# Substitutions in a minibinder against a plant TIR domain-containing protein

The target was a TIR domain-containing protein from Pentapetalae.

Target sequence: MDIEDNVSSSSSHPHWSYDVFLSFRGEDTRKSFVDHLYTTLHDKGIHAFRDDKELSRGKSISPELVKAIERSRFAVVIFSKNYADSSWCLEELTKIVECNKLRGQTLIPVFYSVDPSVVRKQKGSYGDAFAKHEENLKGSDESYKIQRWRDALKDAANISGFDVQHMEDG

Starting minibinder: LSLLSYLLSDADDDDDDNDDARRLRIIAAVLFEVVISDLSASSSDDDDSSGSSVLRRLKRQLKELILSYARYVRRRRRR

Folding the sequences together gives this model.
């Protein structure tokens, strides 16, 4: 008497479409930086997804973007000075952190001339960005997004990653 | 030169036919290389103290990331 449930063990493994999802604010980094990263990753056999435009056609991130995030082995998030100014970057980050927490996907934060504490605590330029978001969404049914964005930044900034400080003197 | 080769050889506790660990090492090494290139292209002469000090710190952060991930994967597989 045979049991047909053993055959399904091979189908339980995730099918990755990408090795790494790149999240970044294009105007904050040199175009050559992200292009160089993308090209070098591919030259080394790492298939990367680069969101070279915010894929915003509506009020939420597209199903294609959601699938790209979910089907990436790793996510690299480049936190730059004005990253939090973009609500689309923050929506992207929220999904990335969700996949990290719920699916165990590895998130690699890169703090590009931004102190990790600025990201974690939303201070400085990140504080300024949130003051604007709070004013823009005041009284709307989307105001719940503010706290979700703050939580995502805090969680991402607590993950070990690359801390790239362009100046350091004592 | 081959900071990538050095970083890959510095992982002492893996058998690394592990496909995810190998990919993470490559991703981390590429990030390191691209960041150093970007810092060189955009840096002024203000870094009289040491490119080697910045380089050493970045290398340590990269090694810690790789080792942290390797330990996490190993503990998850044992449970």
């Amino acid at each position: 008497m045979d049991i047909e449930d053993n055959v399904s063990s091979s189908s339980s493994h995730p099918h990755w479409s990408y090795d790494v999802f790149l999240s970044f604010r294009g105007e904050d980094t040199r175009k050559s930086f992200v292009d160089h990263l993308y090209t070098t990753l591919h030259d080394k056999g790492i298939h990367a997804f680069r969101d070279d435009k915010e894929l915003s056609r509506g009020k939420s991130i597209s199903p294609e973007l959601v699938k790209a995030i979910e089907r990436s082995r790793f996510a690299v998030v480049i936190f730059s000075k004005n990253y939090a100014d973009s609500s689309w970057c923050l929506e992207e980050l929220t999904k990335i952190v969700e996949c990290n927490k719920l699916r165990g996907q590895t998130l690699i934060p890169v703090f590009y001339s931004v102190d990790p504490s600025v990201v974690r605590k939303q201070k400085g330029s990140y504080g300024d960005a949130f003051a604007k978001h709070e004013e823009n969404l005041k009284g709307s049914d989307e105001s719940y997004k503010i706290q979700r964005w703050r939580d995502a930044l805090k969680d991402a900034a607590n993950i070990s990653g690359f801390d790239v400080q362009h100046m350091e003197d004592g | 030169l081959s900071l990538l080769s050095y970083l890959l050889s510095d992982a002492d506790d893996d058998d690394d036919d592990n496909d995810d660990a190998r990919r993470l090492r490559i991703i981390a090494a590429v990030l390191f290389e691209v960041v150093i290139s970007d810092l060189s292209a955009s840096s002024s002469d203000d870094d009289d103290s040491s490119g080697s000090s910045v380089l050493r710190r970045l290398k340590r952060q990269l090694k810690e990331l790789i080792l942290s991930y390797a330990r996490y994967v190993r503990r998850r597989r044992r449970r």

All structures and binding outcomes here came from computation, not from experiment.

## Trial 1: V35S

V35S was predicted to enhance binding. On binder helix 2, Val35 had touched target Phe33 and Val164, whereas serine kept only Val164. A smaller, polar side chain may have fitted more easily, although the contacts alone did not explain the gain. This variant became the reference, the best design so far and the base for further substitutions.

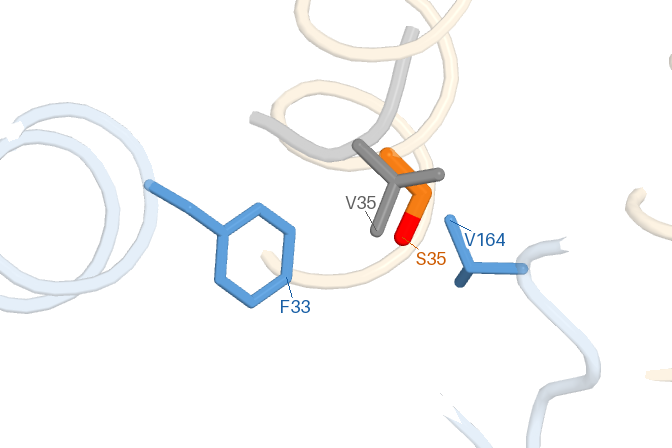
V35S with target Phe33 and Val164, showing the old side chain in gray, the new one in orange and target residues in blue. These views use one predicted model apiece and draw its polar contacts as dashes; the description keeps to bonds found in a majority of the models.

## Trial 2: S9R+L24V+D47Q

The modelled outcome for S9R+L24V+D47Q was a loss relative to the reference. Binder positions 9 and 47 had no lasting contact with the target before or after. On helix 2, Val24 met target Phe74 as leucine had, but binder Ile27 lost target Leu41 and binder Leu31 lost target Val76. Shortening residue 24 may have unsettled the nearby hydrophobic packing. The reference stood.

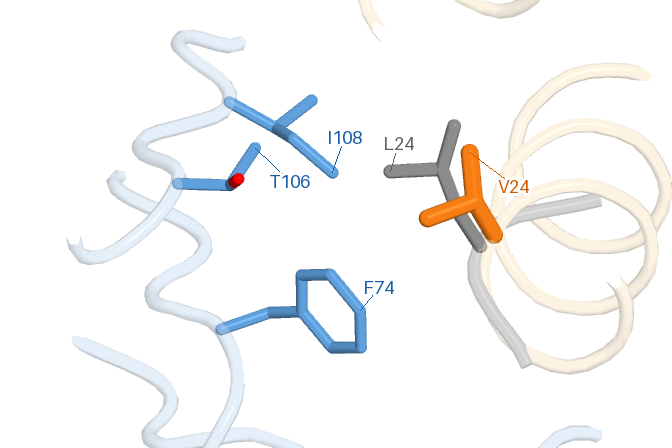
L24V with target Phe74, Thr106 and Ile108.

## Trial 3: S9R+S42K+D47Q

The S9R+S42K+D47Q variant performed better than the reference in the prediction, and all three substitutions were carried forward. On binder helix 2, Ser42 had only grazed target Arg30 and His166, while the longer lysine hydrogen-bonded to target Tyr112. Binder Arg57 also gained a bond to the backbone of target Gln165. Binder Arg9 and Gln47 again made no stable contact, so S42K was the likeliest contributor, though it was not tested alone.

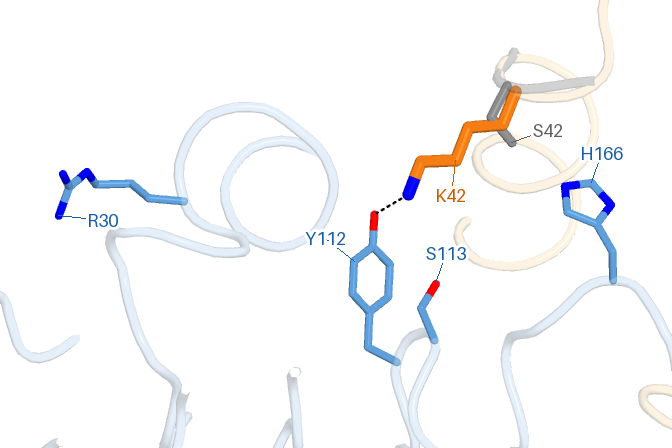
S42K with target Arg30, Tyr112, Ser113 and His166.

## Trial 4: Q61N

The Q61N variant was predicted to bind far worse and was dropped. On binder helix 3, Gln61 had rested against target Gly161 and Phe162 and hydrogen-bonded to the Asp163 backbone. Asparagine, one methylene shorter, kept only Phe162. In this design its amide apparently could not reach the target backbone.

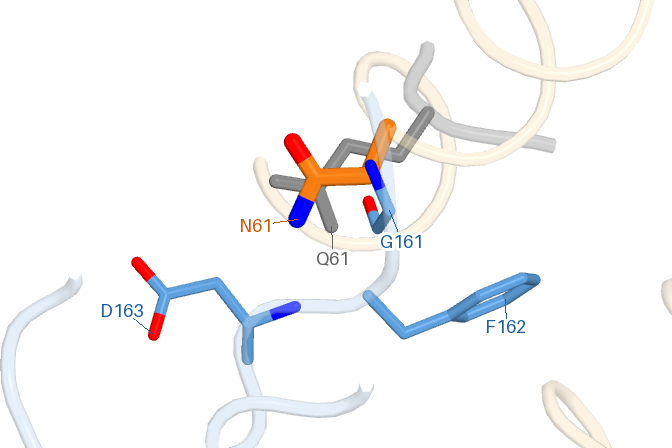
Q61N with target Gly161, Phe162 and Asp163.

## Trial 5: L39S

The computed call for L39S was a large loss, so leucine stayed. On binder helix 2, Leu39 had covered target Val164, Gln165 and His166. Serine traded that packing for a hydrogen bond to the Gln165 backbone, and binder Lys42 and Arg57 both lost hydrogen bonds to the target. Leucine's bulk probably held this target loop where neighbouring polar groups could engage it.

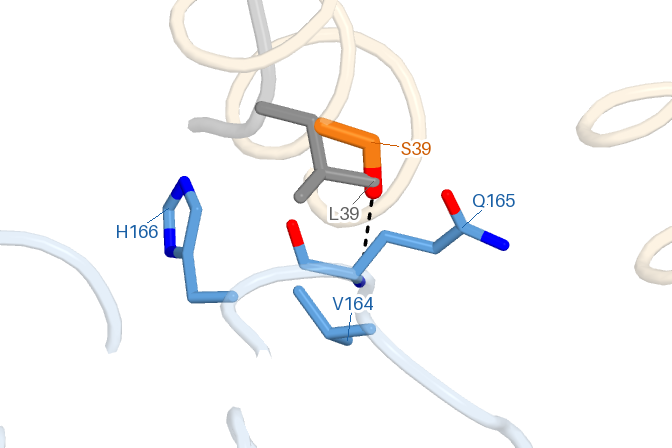
L39S with target Val164, Gln165 and His166.

## Trial 6: L31I+S35E+V54A

L31I+S35E+V54A sharply reduced predicted binding and was not kept. The binder shifted on the target. On helix 2, Ile31 retained target Val76 and Val110 but lost Leu37 and Phe162, while Glu35 touched target Phe33 instead of Val164. On helix 3, Ala54 gave up faint contacts with target Gln165 and His166. A carboxylate among nonpolar residues was a plausible cause, but the effects were not separated.

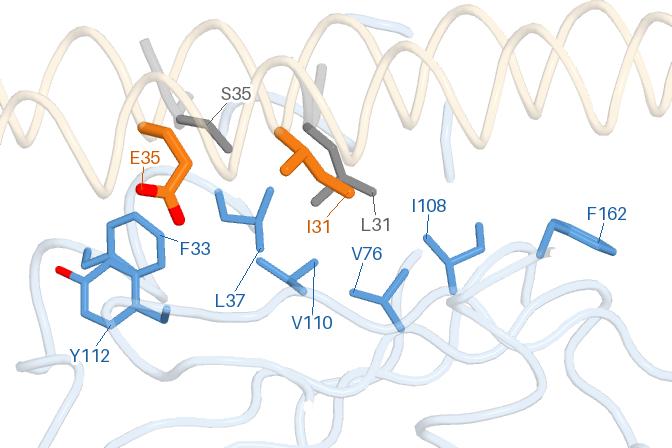
L31I+S35E with target Phe33, Leu37, Val76, Val110 and Phe162.

## Trial 7: D19L+R23K+E64S

Compared with the reference, the predicted outcome for D19L+R23K+E64S was a large loss. On binder helix 2, Lys23 preserved arginine's salt bridge to target Asp19 but no longer touched target Arg73, which binder residue 19 also stopped brushing. On helix 3, Ser64 lacked glutamate's hydrogen bond to target Ser160. Conserving the charge at binder position 23 was not enough in this combination, and the reference stood.

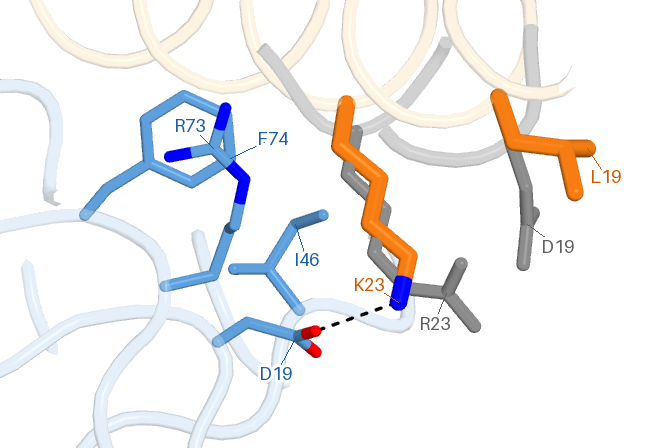
D19L+R23K with target Asp19, Ile46, Arg73 and Phe74.

## Trial 8: V30T+L31I+L65V

In the model, V30T+L31I+L65V outperformed the reference and replaced it. On binder helix 2, Thr30 kept valine's contacts with target Thr40 and Leu41, added Leu37 and hydrogen-bonded to Lys44, which also formed a salt bridge with binder Glu33. Threonine offers a hydroxyl on a valine-like shape, which probably suited this partly polar site.

Binder Ile31 added target Ile108 to leucine's hydrophobic partners, and Val65 on helix 3 added target Gly161 to Ile108 and Phe162. The gain belonged to the set: L31I had also been part of the large loss in trial 6.

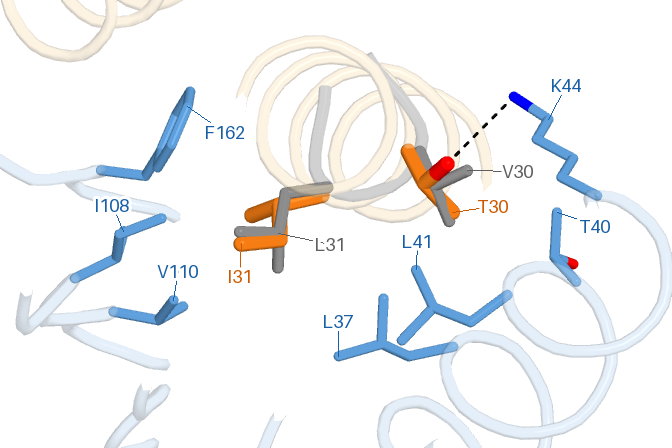
V30T+L31I with target Leu37, Thr40, Leu41, Lys44, Ile108, Val110 and Phe162.

## Trial 9: D20S+V34I+L39F

The D20S+V34I+L39F variant was expected to bind about as well as the reference and was not adopted. Along binder helix 2, Ser20 replaced a salt bridge to target Arg73 with a hydrogen bond, and Ile34 kept target Phe33, His36 and Leu37. Binder Phe39 retained only target His166. Set beside L39S, this suggested that hydrophobic bulk mattered more at position 39 than exact shape.

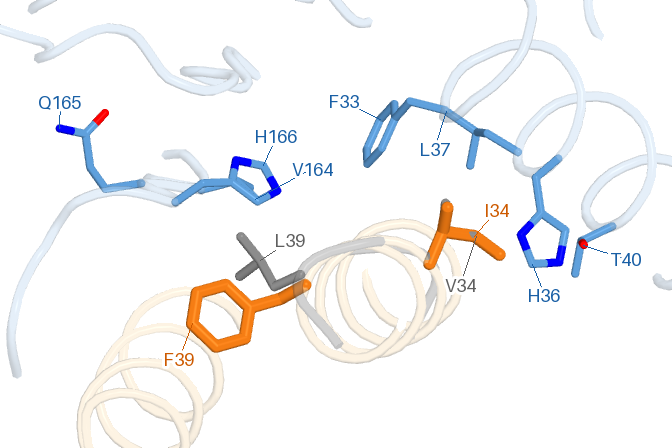
V34I+L39F with target Phe33, His36, Leu37 and Val164 to His166.

## Trial 10: S50E

The predicted call for S50E was no change, and serine was retained. On binder helix 3, Ser50 had skimmed target His166, and glutamate skimmed Met167 instead. The position seemed too peripheral for the added charge to matter.

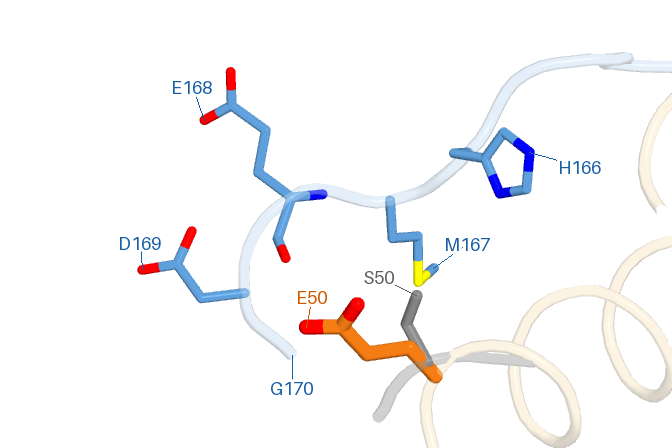
S50E with target residues His166 to Gly170.

## Trial 11: R23G+R57Y+Q61L

R23G+R57Y+Q61L greatly reduced predicted binding and was discarded. The variant could not be placed reliably on the target, so its contacts were unknown. The substitutions removed binder Arg23, which had paired with target Asp19, and the helix 3 side chains that had bonded to the backbone of target Asp163, Gln165 and Met167. Losing polar anchors on both helices may have been too much.

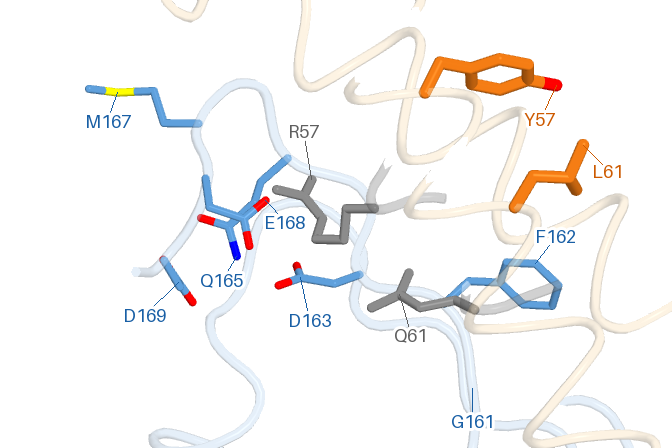
R57Y+Q61L laid onto the earlier design's pose, with target Phe162, Asp163, Gln165 and Met167.

## Trial 12: L24E+F32Y+S43D

The computed outcome for L24E+F32Y+S43D was a large loss, leaving the reference unchanged. Binder Glu24 still lay against target Phe74, but a carboxylate is a poor match for a nonpolar ring, which may have contributed. Binder Tyr32 on helix 2 and Asp43 in a loop lost marginal contacts with target Phe162 and His166, respectively.

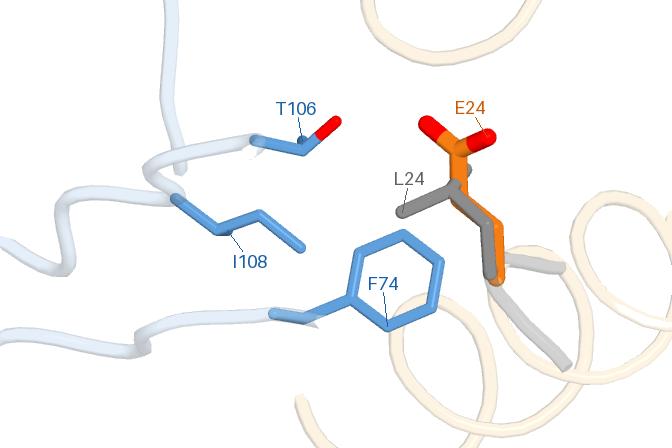
L24E with target Phe74, Thr106 and Ile108.

## Trial 13: Q61N

Tried on the newer reference, Q61N was predicted to perform on par with it, and glutamine stayed. This time binder Asn61 kept the hydrogen bond to the backbone of target Asp163 while touching Gly161 and Phe162. Only V30T+L31I+L65V distinguished this background from that of trial 4, so those substitutions may have brought the shorter amide within reach.

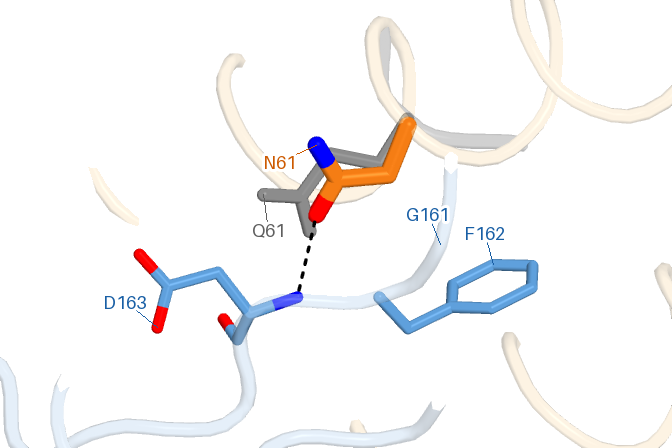
Q61N with target Gly161, Phe162 and Asp163.

## Trial 14: R23E+V34Q+R57N

The R23E+V34Q+R57N variant was modelled as binding far worse and was dropped. No dependable arrangement of the complex emerged. Judging from the reference, binder Glu23 would have faced a like charge on target Asp19, and Gln34 would have set a polar amide against target Phe33 and Leu37. Binder Asn57 would have lacked arginine's reach. Any of these could have contributed.

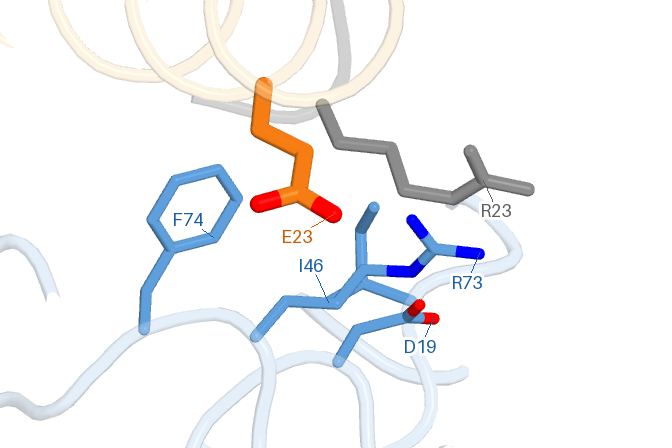
R23E laid onto the earlier design's pose, with target Asp19, Ile46, Arg73 and Phe74.

## Trial 15: V65H+Y69S+Y72H

The predicted call for V65H+Y69S+Y72H, all on binder helix 3, was a large loss. Binder His65 bonded to the backbone of target Ser160 and kept Phe162, but lost Ile108 and Gly161. Binder Ser69 no longer reached target Phe74 and Thr106, and His72 lost tyrosine's packing and hydrogen bond with target Gly104. The new polar contacts apparently could not replace so much packing, and the reference stood.

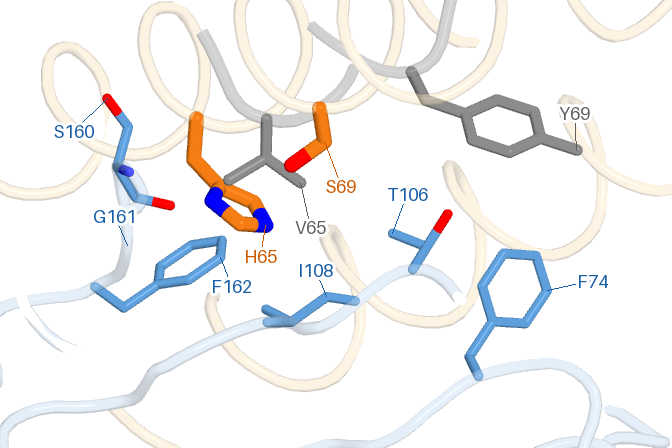
V65H+Y69S with target Phe74, Thr106, Ile108 and Ser160 to Phe162.

## Trial 16: I26R

I26R did essentially nothing to predicted binding and was not kept. On binder helix 2, arginine lay against target Lys44 and Ile46 as isoleucine had, and added a hydrogen bond to the Lys44 backbone. Its aliphatic stem probably stood in for isoleucine, while the extra bond brought no evident benefit.

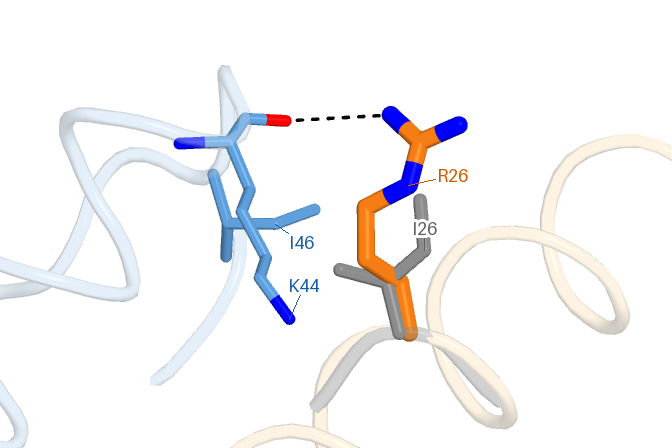
I26R with target Lys44 and Ile46.

## Trial 17: L24V+R57F+V65I

Against the reference, the modelled outcome for L24V+R57F+V65I was a large loss, and the set was discarded. Binder Phe57 still touched target Asp163, but its ring could not make arginine's hydrogen bonds to the target backbone. Binder Ile65 exchanged target Ile108 for Ser160, and Val24 kept target Phe74. The missing bonds were a likely cause, though L24V had also accompanied a loss in trial 2.

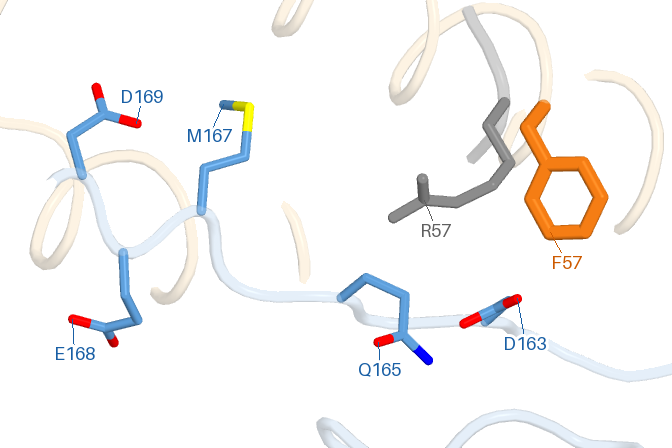
R57F with target Asp163, Gln165 and Met167.

## Trial 18: A28P

The A28P variant performed far worse than the reference in the prediction and was rejected. Binder Ala28 had only brushed target Phe162, yet the proline variant had no trustworthy placement. Proline lacks a backbone amide hydrogen and probably distorted helix 2 in the middle of the binding surface.

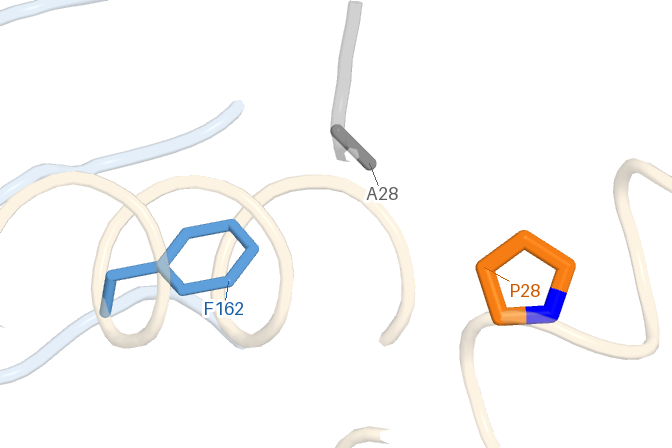
A28P laid onto the earlier design's pose, with target Phe162.

## Final design: S9R+V30T+L31I+V35S+S42K+D47Q+L65V

The best design came from trial 8 and included the substitutions from trials 1 and 3. It was predicted to bind far better than the start, with a confidently modelled interface.

Final sequence: LSLLSYLLRDADDDDDDNDDARRLRIIAATIFEVSISDLSAKSSDDQDSSGSSVLRRLKRQLKEVILSYARYVRRRRRR

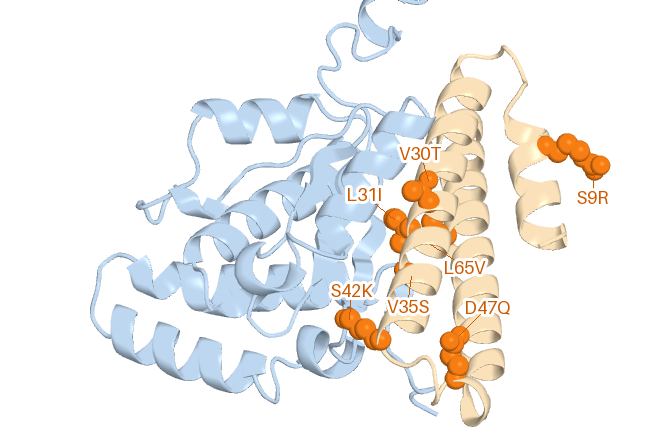
The final complex, with the target in pale blue, the binder in pale orange and side chains that differ from the start as orange spheres.

## What the predictions favored

The predictions favored a hydrophobic core. Binder Leu24, Ile27, Ile31 and Val34 on helix 2, with Val65 and Tyr69 on helix 3, covered target Phe33, Leu37, Leu41, Phe74, Ile108 and Phe162. Beside this core, they favored a small serine at binder position 35 and a bulky nonpolar residue at 39. Threonine at 30 and lysine at 42, each introduced with other substitutions, supplied hydrogen bonds to target Lys44 and Tyr112.

Long polar side chains appeared to anchor the edges. Binder Arg23 paired with target Asp19, while Arg57 and Gln61 bonded to the target backbone between Asp163 and Met167. Asparagine served at 61 only in the background where it kept that bond. Binder positions 26 and 50 tolerated the charges tried.

The predictions argued against proline at binder position 28 and serine at 39. Less directly, through combined substitutions, they disfavored glutamate at 24 or 35, valine at 24, replacing Arg23 or Arg57, and removing the tyrosines at 69 and 72.